Mutating a nanobody against a BolA-like protein

The target was a BolA-like protein from Chlamydomonadales.

Target sequence: MAEASGPISNAIKTKLTEALQPTSMRLVNQSSAHSGHFGHDGSAASDSGETHFKLEVVSTRFDKMPMIKRHQLIYSLLDEEIKAGVHALTMSTKTPTEAAR

Starting nanobody, numbered sequentially along the chain: AVQLQASGGGFVQPGGSLRLSCAASGFTFSDYSMGWFRQAPGKEREFVSAIHYFIDRTYYADSVKGRFTISRDNSKNTVYLQMNSLRAEDTATYYCARLDINIIGPDYLSAEDAVWGQGTQVTVSS

In silico complex, binder last:
């Protein structure tokens, strides 16, 4: 799948790269697949067509971290993007050991 | 075992109000997003509302926006649905569900990824 591009996508990638130093990361913009009738809400994410994402990230930073804490960390790192109107996010958050299985 | 029990249904006239409750047990309630779904006779189960466990977000189907309000009380392991301005089209069995923790928004919800409770009947008739 093609990797997401755009101002919101680039900010997400930059923030997650700096915070997690991932061994692998994939961010897919899925906004067109969900564009039916969610409409523009006047946000920066809606203006750029960047409201729905799928994120896959593999990082040793997740070692010994329960799944709920990994998700909470990402939500906290992306607070600005969520407030900018990112409406939906699906995440896969694995350690390298988990990803090799 | 995970248990979800919806209650608070009943018979109500159009324009009336009901408040549904869903008591949860068998899991750490505050760690999960919760939702409400409904199924009318002869129809598929449809999304009504969801509330995220961590970010300050609630979600509503277009058919209920402005009329229904979802809320939760983590100290009581309970999620609520306040239903106002009820219409005949709201007649259905209402179910609460524990949602997949991978998902921020209901657009990614799969029925196979949710844990469902027993439903409560809401009937809106004059």
């Amino acid at each position: 799948m093609a990797e997401a591009s755009g101002p919101i996508s680039n900010a997400i990638k930059t923030k997650l790269t700096e915070a997690l130093q991932p061994t692998s990361m994939r961010l897919v913009n899925q906004s067109s697949a969900h564009s039916g009738h969610f409409g523009h809400d006047g946000s920066a994410a809606s203006d750029s067509g960047e409201t729905h994402f799928k994120l896959e990230v593999v990082s040793t930073r997740f070692d010994k971290m329960p799944m709920i804490k990994r998700h909470q960390l990402i939500y906290s790192l992306l607070d600005e993007e969520i407030k900018a109107g990112v409406h939906a996010l699906t995440m896969s958050t694995k350690t390298p050991t988990e990803a090799a299985r | 075992a995970v248990q979800l029990q919806a209650s608070g249904g009943g018979f109500v006239q159009p324009g009336g109000s009901l408040r549904l409750s869903c008591a949860a047990s068998g899991f750490t309630f505050s760690d999960y997003s919760m939702g409400w779904f409904r199924q009318a006779p002869g129809k598929e189960r449809e999304f009504v509302s969801a509330i995220h466990y961590f970010i300050d977000r609630t979600y509503y189907a277009d058919s209920v926006k402005g009329r229904f309000t979802i809320s939760r009380d983590n100290s009581k392991n309970t999620v609520y649905l306040q239903m106002n301005s009820l219409r005949a089209e709201d007649t259905a069995t209402y179910y609460c569900a524990r949602l997949d923790i991978n998902i921020i928004g209901p657009d990614y919800l799969s029925a196979e990824d949710a844990v469902w409770g027993q439903g409560t009947q809401v009937t809106v008739s004059s």

All structures and binding effects described here are predictions, not measurements, and may be mistaken.

The first variant was Y53->F + N102->D. In the nanobody, Y53 of CDR2 lay against the target's helical residues I68, Q72 and Y75, and N102 of CDR3 touched target H71. The modelled interface deteriorated, so the starting nanobody remained the parent sequence. No reliable pose emerged to show which mutation was responsible.

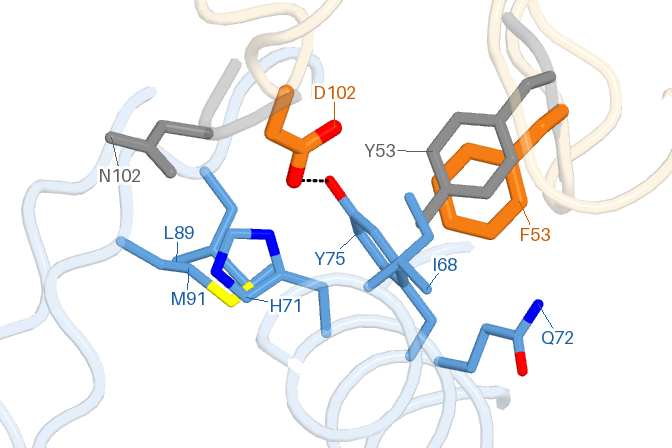
Y53->F + N102->D near target I68, H71, Q72 and Y75, with old side chains gray, new ones orange and target residues blue. Throughout, dashed lines are the polar contacts of just the one model drawn; only those that persist from model to model count as bonds in the text.

Next came R57->K + I104->F + G105->A + D107->S. R57 hydrogen-bonded to the target backbone at I82, V86 and H87, while I104 touched target Y75, A88 and L89 and paired backbones with L89. G105 grazed target H87 and A88, and D107 contacted target F38 and H52. The modelled interface deteriorated. The pose was uncertain, though lysine may have been unable to reproduce arginine's spread of hydrogen bonds.

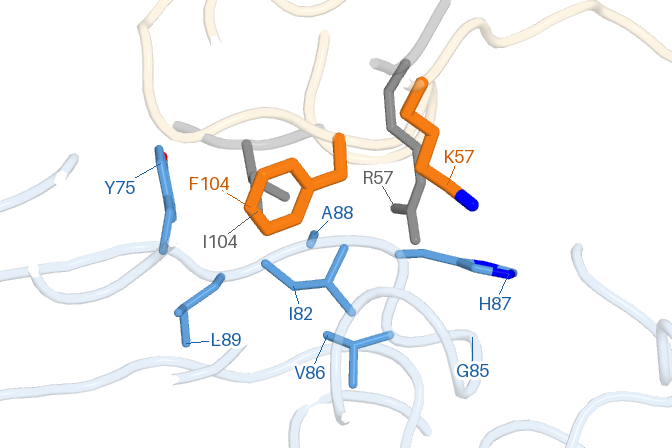
I104->F and R57->K near target Y75, I82, H87 and L89.

I104->L alone reshaped the side chain that rested on target Y75, A88 and L89. The modelled interface improved, and this variant became the parent sequence. L104 kept the backbone pairing and packed against target I82 and L89, while nanobody I101 gained contact with target H71. Leucine branches farther from the backbone than isoleucine, which may have suited this hydrophobic patch between helix and strand.

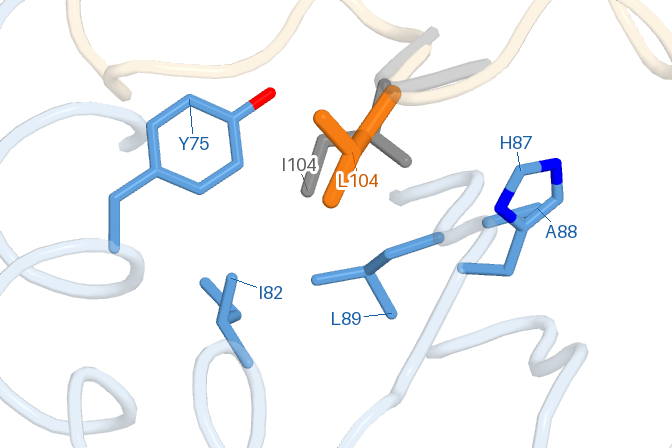
I104->L beside target Y75, I82, A88 and L89.

L104->D + D107->E replaced that leucine on target I82 and L89, along with an aspartate touching target H34 and H52. This time the modelled interface deteriorated. D104 touched target A88 and L89 and bonded to the L89 backbone, but the backbone-to-backbone pairing was gone. E107 met target T90, and nanobody I101 and N102 lost contacts with target H71. Placing a charge in a hydrophobic patch was probably costly.

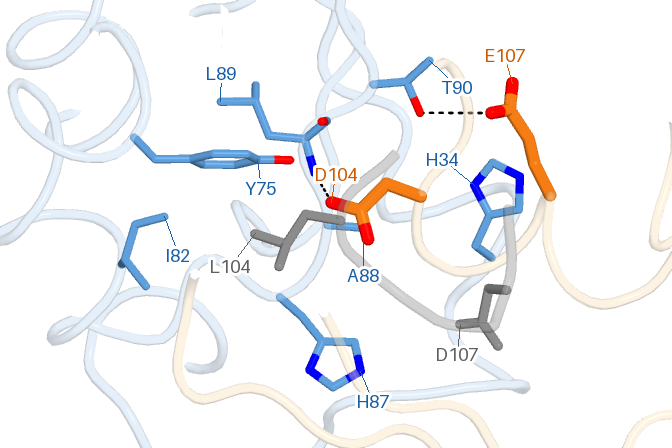
L104->D + D107->E with target H34, I82, L89 and T90.

L109->S + D113->Y changed two CDR3 residues that had no lasting contact with the target. The modelled interface improved, and both mutations were carried forward. Neither new residue engaged the target, but nanobody N102 and the L104 backbone gained hydrogen bonds to target Y75, and I103 settled on target T90. Meanwhile I101 let go of target H71, and N102 lost a backbone bond to target M91. The effect was probably indirect, through the shape of the loop.

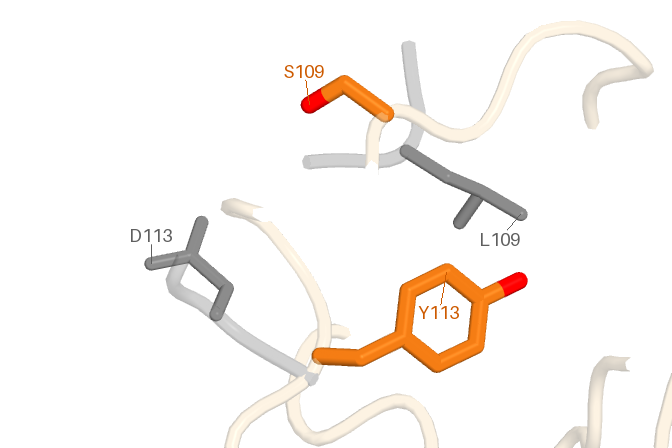
L109->S + D113->Y, with the old binder laid onto the new pose and no target residue near enough to draw.

In G105->Y + D107->K, the glycine had only brushed target H87 and A88, and D107 by now had no steady partner. The modelled interface deteriorated sharply, and the nanobody could not be placed with confidence. The loop may have needed glycine's small size or flexibility, although the charge reversal could also have mattered.

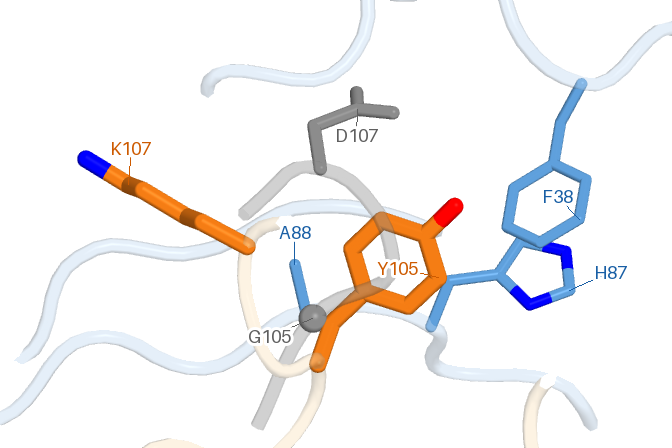
G105->Y + D107->K near target F38, H87 and A88.

Y53->L + L104->W altered both loops. Y53 had covered target I68, Q72 and Y75, while L104 sat among target Y75, I82, H87 and L89. A large deterioration of the modelled interface followed. With no dependable pose, lost aromatic packing and crowding by tryptophan were both only possible explanations.

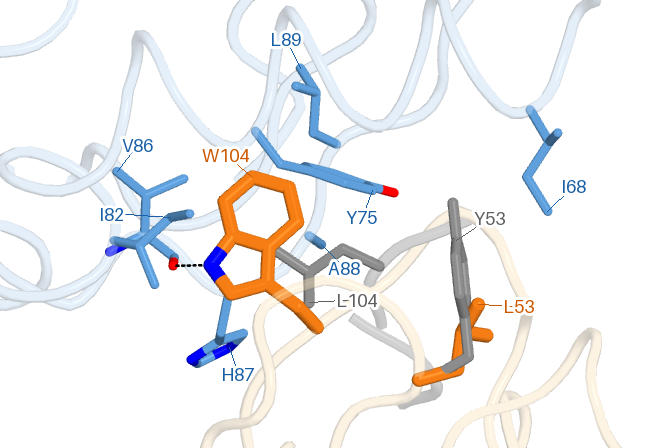
Y53->L + L104->W near target I68, Y75, I82 and L89.

N102->D + S110->T replaced an asparagine hydrogen-bonded to target H71 and Y75 and a serine with no stable target contact. The modelled interface improved, and the pair joined the parent sequence. D102 kept those bonds and added packing against target Y75, while T110 stayed uninvolved. A carboxylate may accept these hydrogen bonds better than an amide. However, N102->D was never tested alone, and it had fared differently alongside Y53->F in the starting nanobody.

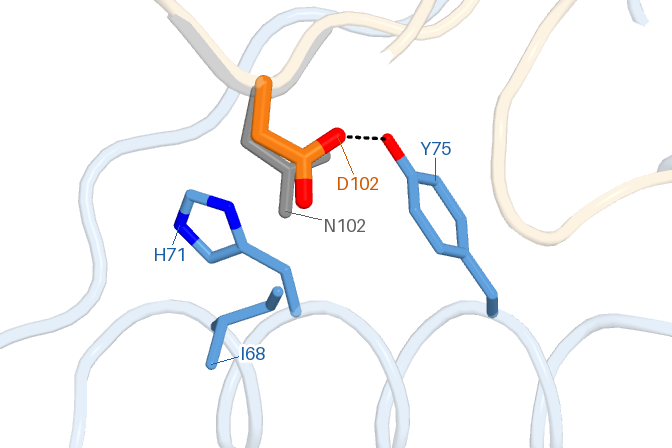
N102->D beside target I68, H71 and Y75.

The next variant was F54->I + D56->G + D102->Y + P106->G. F54 had leaned on target Q72 and Y75, D102 bonded to target H71 and Y75, P106 skimmed target H87, and D56 had no regular partner. The modelled interface deteriorated greatly, leaving no trustworthy pose. Disrupted helix contacts or looser loops from the added glycines could have contributed.

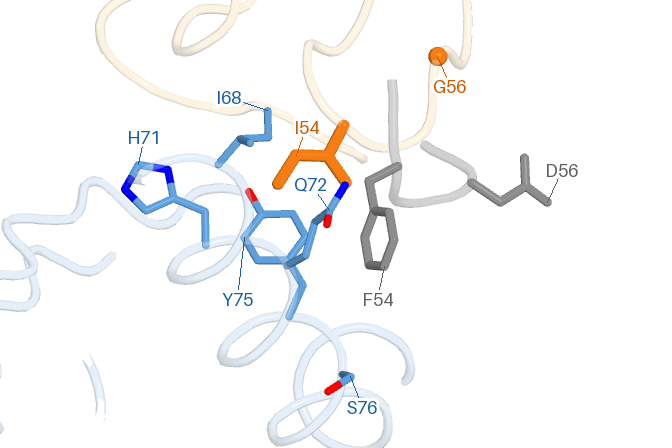
F54->I and D56->G near target Q72, Y75 and S76.

I55->Y + R57->M + L104->A + G105->T centred on the region around target I82. I55 and L104 both packed against it and target Y75, R57 bonded to the target backbone at I82 and V86, and G105 lay lightly on target H87 and A88. The modelled interface deteriorated severely. No clear pose was found, but methionine cannot donate arginine's hydrogen bonds, and alanine would probably underfill leucine's space.

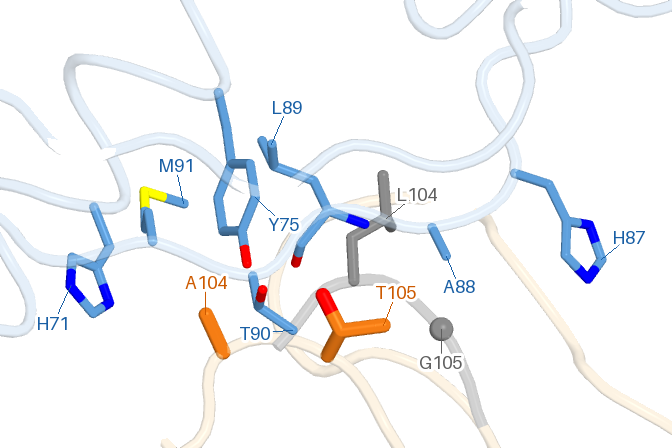
L104->A and G105->T near target Y75, H87, A88 and L89, with the variant laid onto the parent's pose.

With Y59->F + G105->N, both mutations faced target H87: Y59 packed against it and bonded to its backbone, while G105 scarcely reached it. The modelled interface deteriorated markedly. N105 formed hydrogen bonds to H87, but F59 made no sustained contact. Nanobody H52 and L104 also lost bonds to target Y75, and I103 left target T90. The new bonds apparently could not repay these losses, and the tyrosine hydroxyl may have been what held its ring in place.

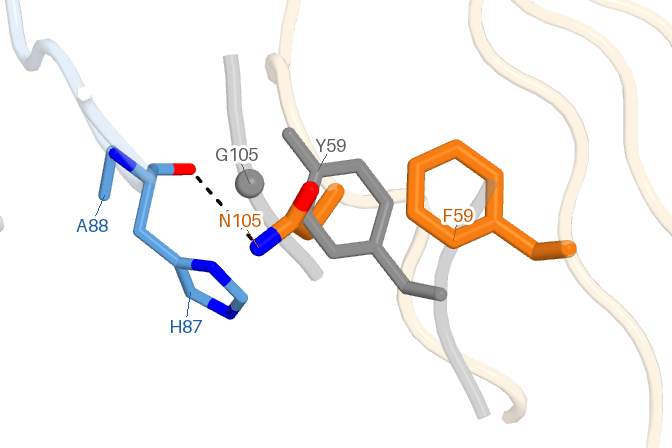
Y59->F + G105->N beside target H87 and A88.

H52->M + Y53->V + Y59->Q + D102->V exchanged several nanobody contact residues. H52 had bonded to target Y75, Y53 touched target I68 and Q72, Y59 held target H87, and D102 bonded to target H71 and Y75. The modelled interface deteriorated steeply and the pose was unresolved, perhaps partly because M52 and V102 could not replace the polar contacts to the helix.

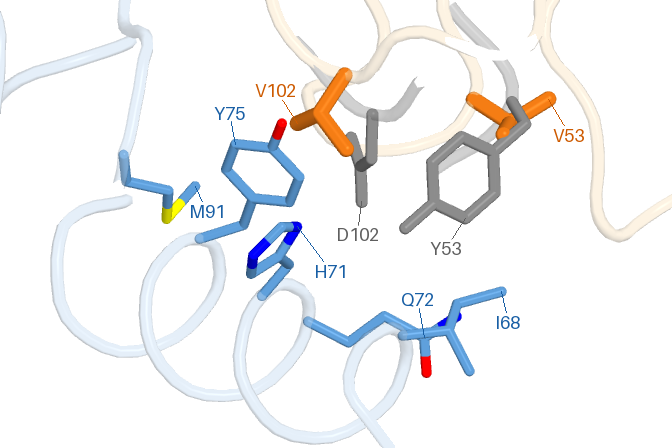
D102->V and Y53->V near target I68, H71, Q72 and Y75, with the variant laid onto the parent's pose.

F54->Y + Y59->R added a hydroxyl to the ring on target Q72 and Y75 and replaced the tyrosine on target H87. The result was a large deterioration in the modelled interface. Y54 kept its packing and gained a hydrogen bond to target S76, but R59 only grazed target F38 and H87, and the L104 backbone lost its bond to target Y75. Losing Y59 seemed the likelier cause, though the variant did not isolate it.

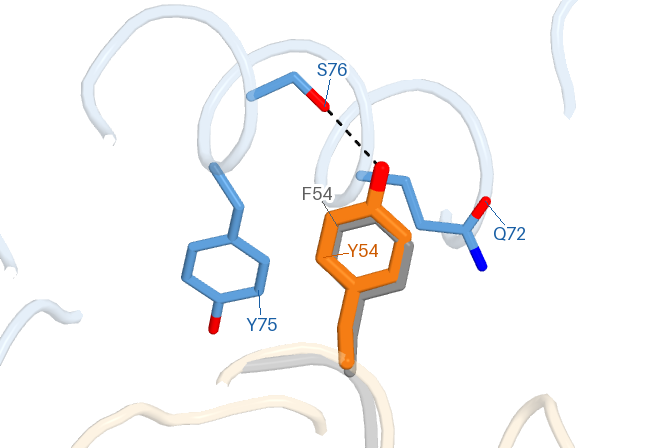
F54->Y beside target Q72, Y75 and S76.

L104->W + G105->Y enlarged the leucine on target Y75, I82 and L89 and the glycine near target H87 and A88. The modelled interface deteriorated substantially. W104 spread over target Y75, I82 and V86 through L89, and Y105 reached target F38 and A88. Yet position 104 lost its backbone hydrogen bonds, and nanobody Y59 and I103 lost packing on target H87 and T90. The bulky rings probably pushed the loop backbone off the strand.

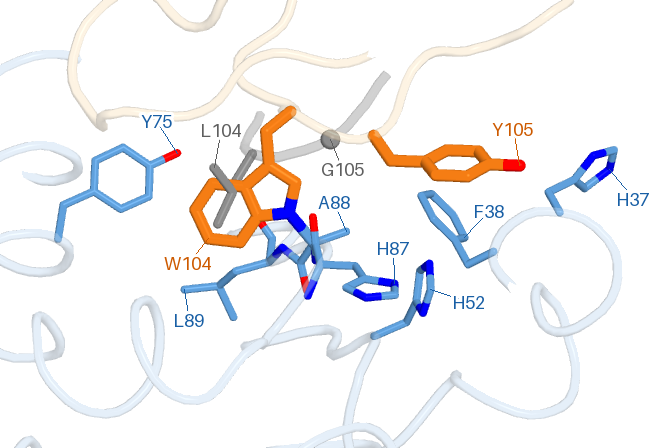
L104->W + G105->Y among target F38, Y75, H87, A88 and L89.

I55->V + D102->Q + L104->S + G105->L involved I55 on target Y75 and I82, D102 on target H71 and Y75, L104 paired with target L89, and G105 near target A88. Here the modelled interface deteriorated heavily. The pose shifted: L105 took over leucine's former site and the L89 pairing, while S104 moved to target T90 and M91. Q102 hardly reached target H71, and V55 lost target I82. The loop seemed to slip by one residue to keep a leucine in the hydrophobic patch.

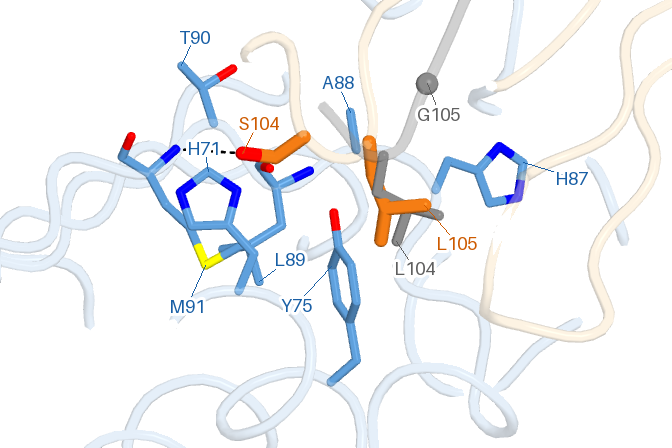
L104->S and G105->L near target Y75, L89, T90 and M91.

The single mutation F54->L swapped the ring on target Q72 and Y75 for an aliphatic side chain. The modelled interface deteriorated sharply. L54 touched the same residues, and nanobody Y53 lost its packing against target Q72. These modest changes did not fully explain the size of the effect, though the ring may have supported its neighbour.

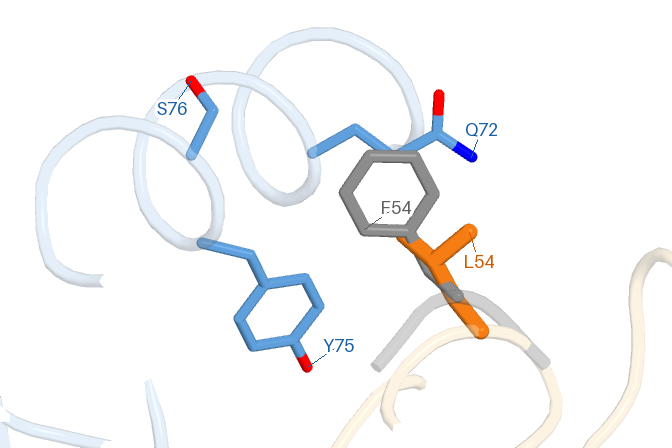
F54->L beside target Q72, Y75 and S76.

I55->V + D107->G + Y108->E + E112->D shortened the side chain on target Y75 and I82 and changed three CDR3 residues that had no persistent contact in the parent sequence. The modelled interface improved, and all four were kept. V55 retained both partners, the nanobody I103 backbone gained a bond to target Y75, and L104 traded packing on target Y75 for target V86. CDR3 may have settled more favorably, but no single mutation could be credited.

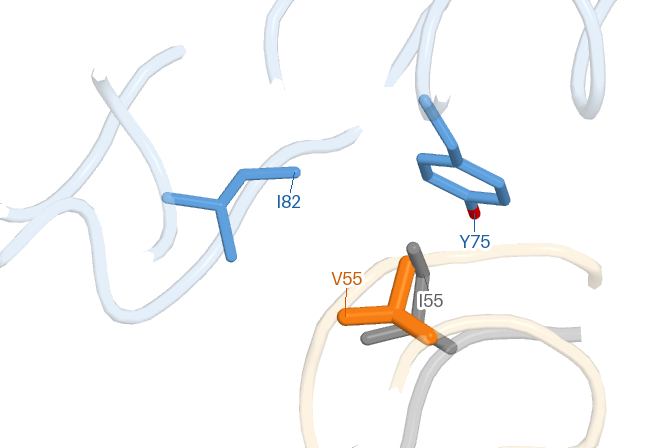
I55->V beside target Y75 and I82.

That variant was the best overall, with a confidently modelled interface that was greatly improved over the start. It carried I55->V + N102->D + I104->L + D107->G + Y108->E + L109->S + S110->T + E112->D + D113->Y.

Final sequence: AVQLQASGGGFVQPGGSLRLSCAASGFTFSDYSMGWFRQAPGKEREFVSAIHYFVDRTYYADSVKGRFTISRDNSKNTVYLQMNSLRAEDTATYYCARLDIDILGPGESTADYAVWGQGTQVTVSS

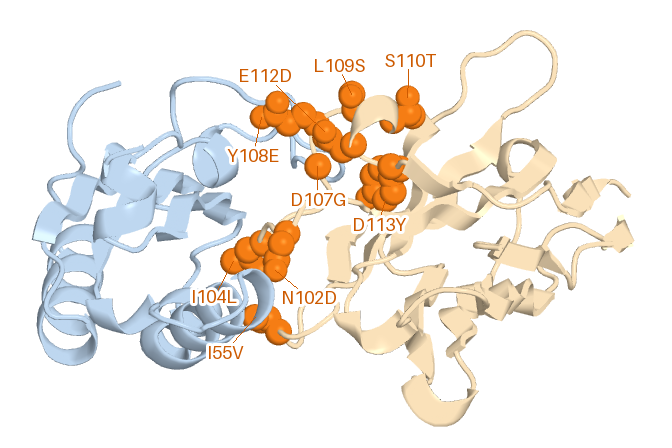
The final complex, with the target pale blue, the nanobody pale orange and side chains that differ from the start as orange spheres.

The predictions favored a binder that gripped both the target helix around Y75 and the strand around L89. On the helix, they favored aromatic nanobody residues at 53 and 54, with H52 bonding to target Y75 and an acceptor such as D102 bonding to target H71 and Y75. Toward the strand, they favored leucine at nanobody position 104, its backbone paired with target L89 and a glycine following it. A branched hydrophobic residue at 55 covered target I82, while R57 and Y59 supplied hydrogen bonds to the target backbone at I82, V86 and H87.

The predictions disfavored variants with a charged, small or aromatic residue at nanobody position 104, a larger residue at 105, or a replacement for R57 or Y59, although these mutations always came with others. Leucine at 54 was disfavored on its own. Extra contacts did not appear to compensate for lost backbone hydrogen bonds, and the most room for change lay in CDR3 positions 107 to 113, where residues away from the target may have tuned how the loop met it.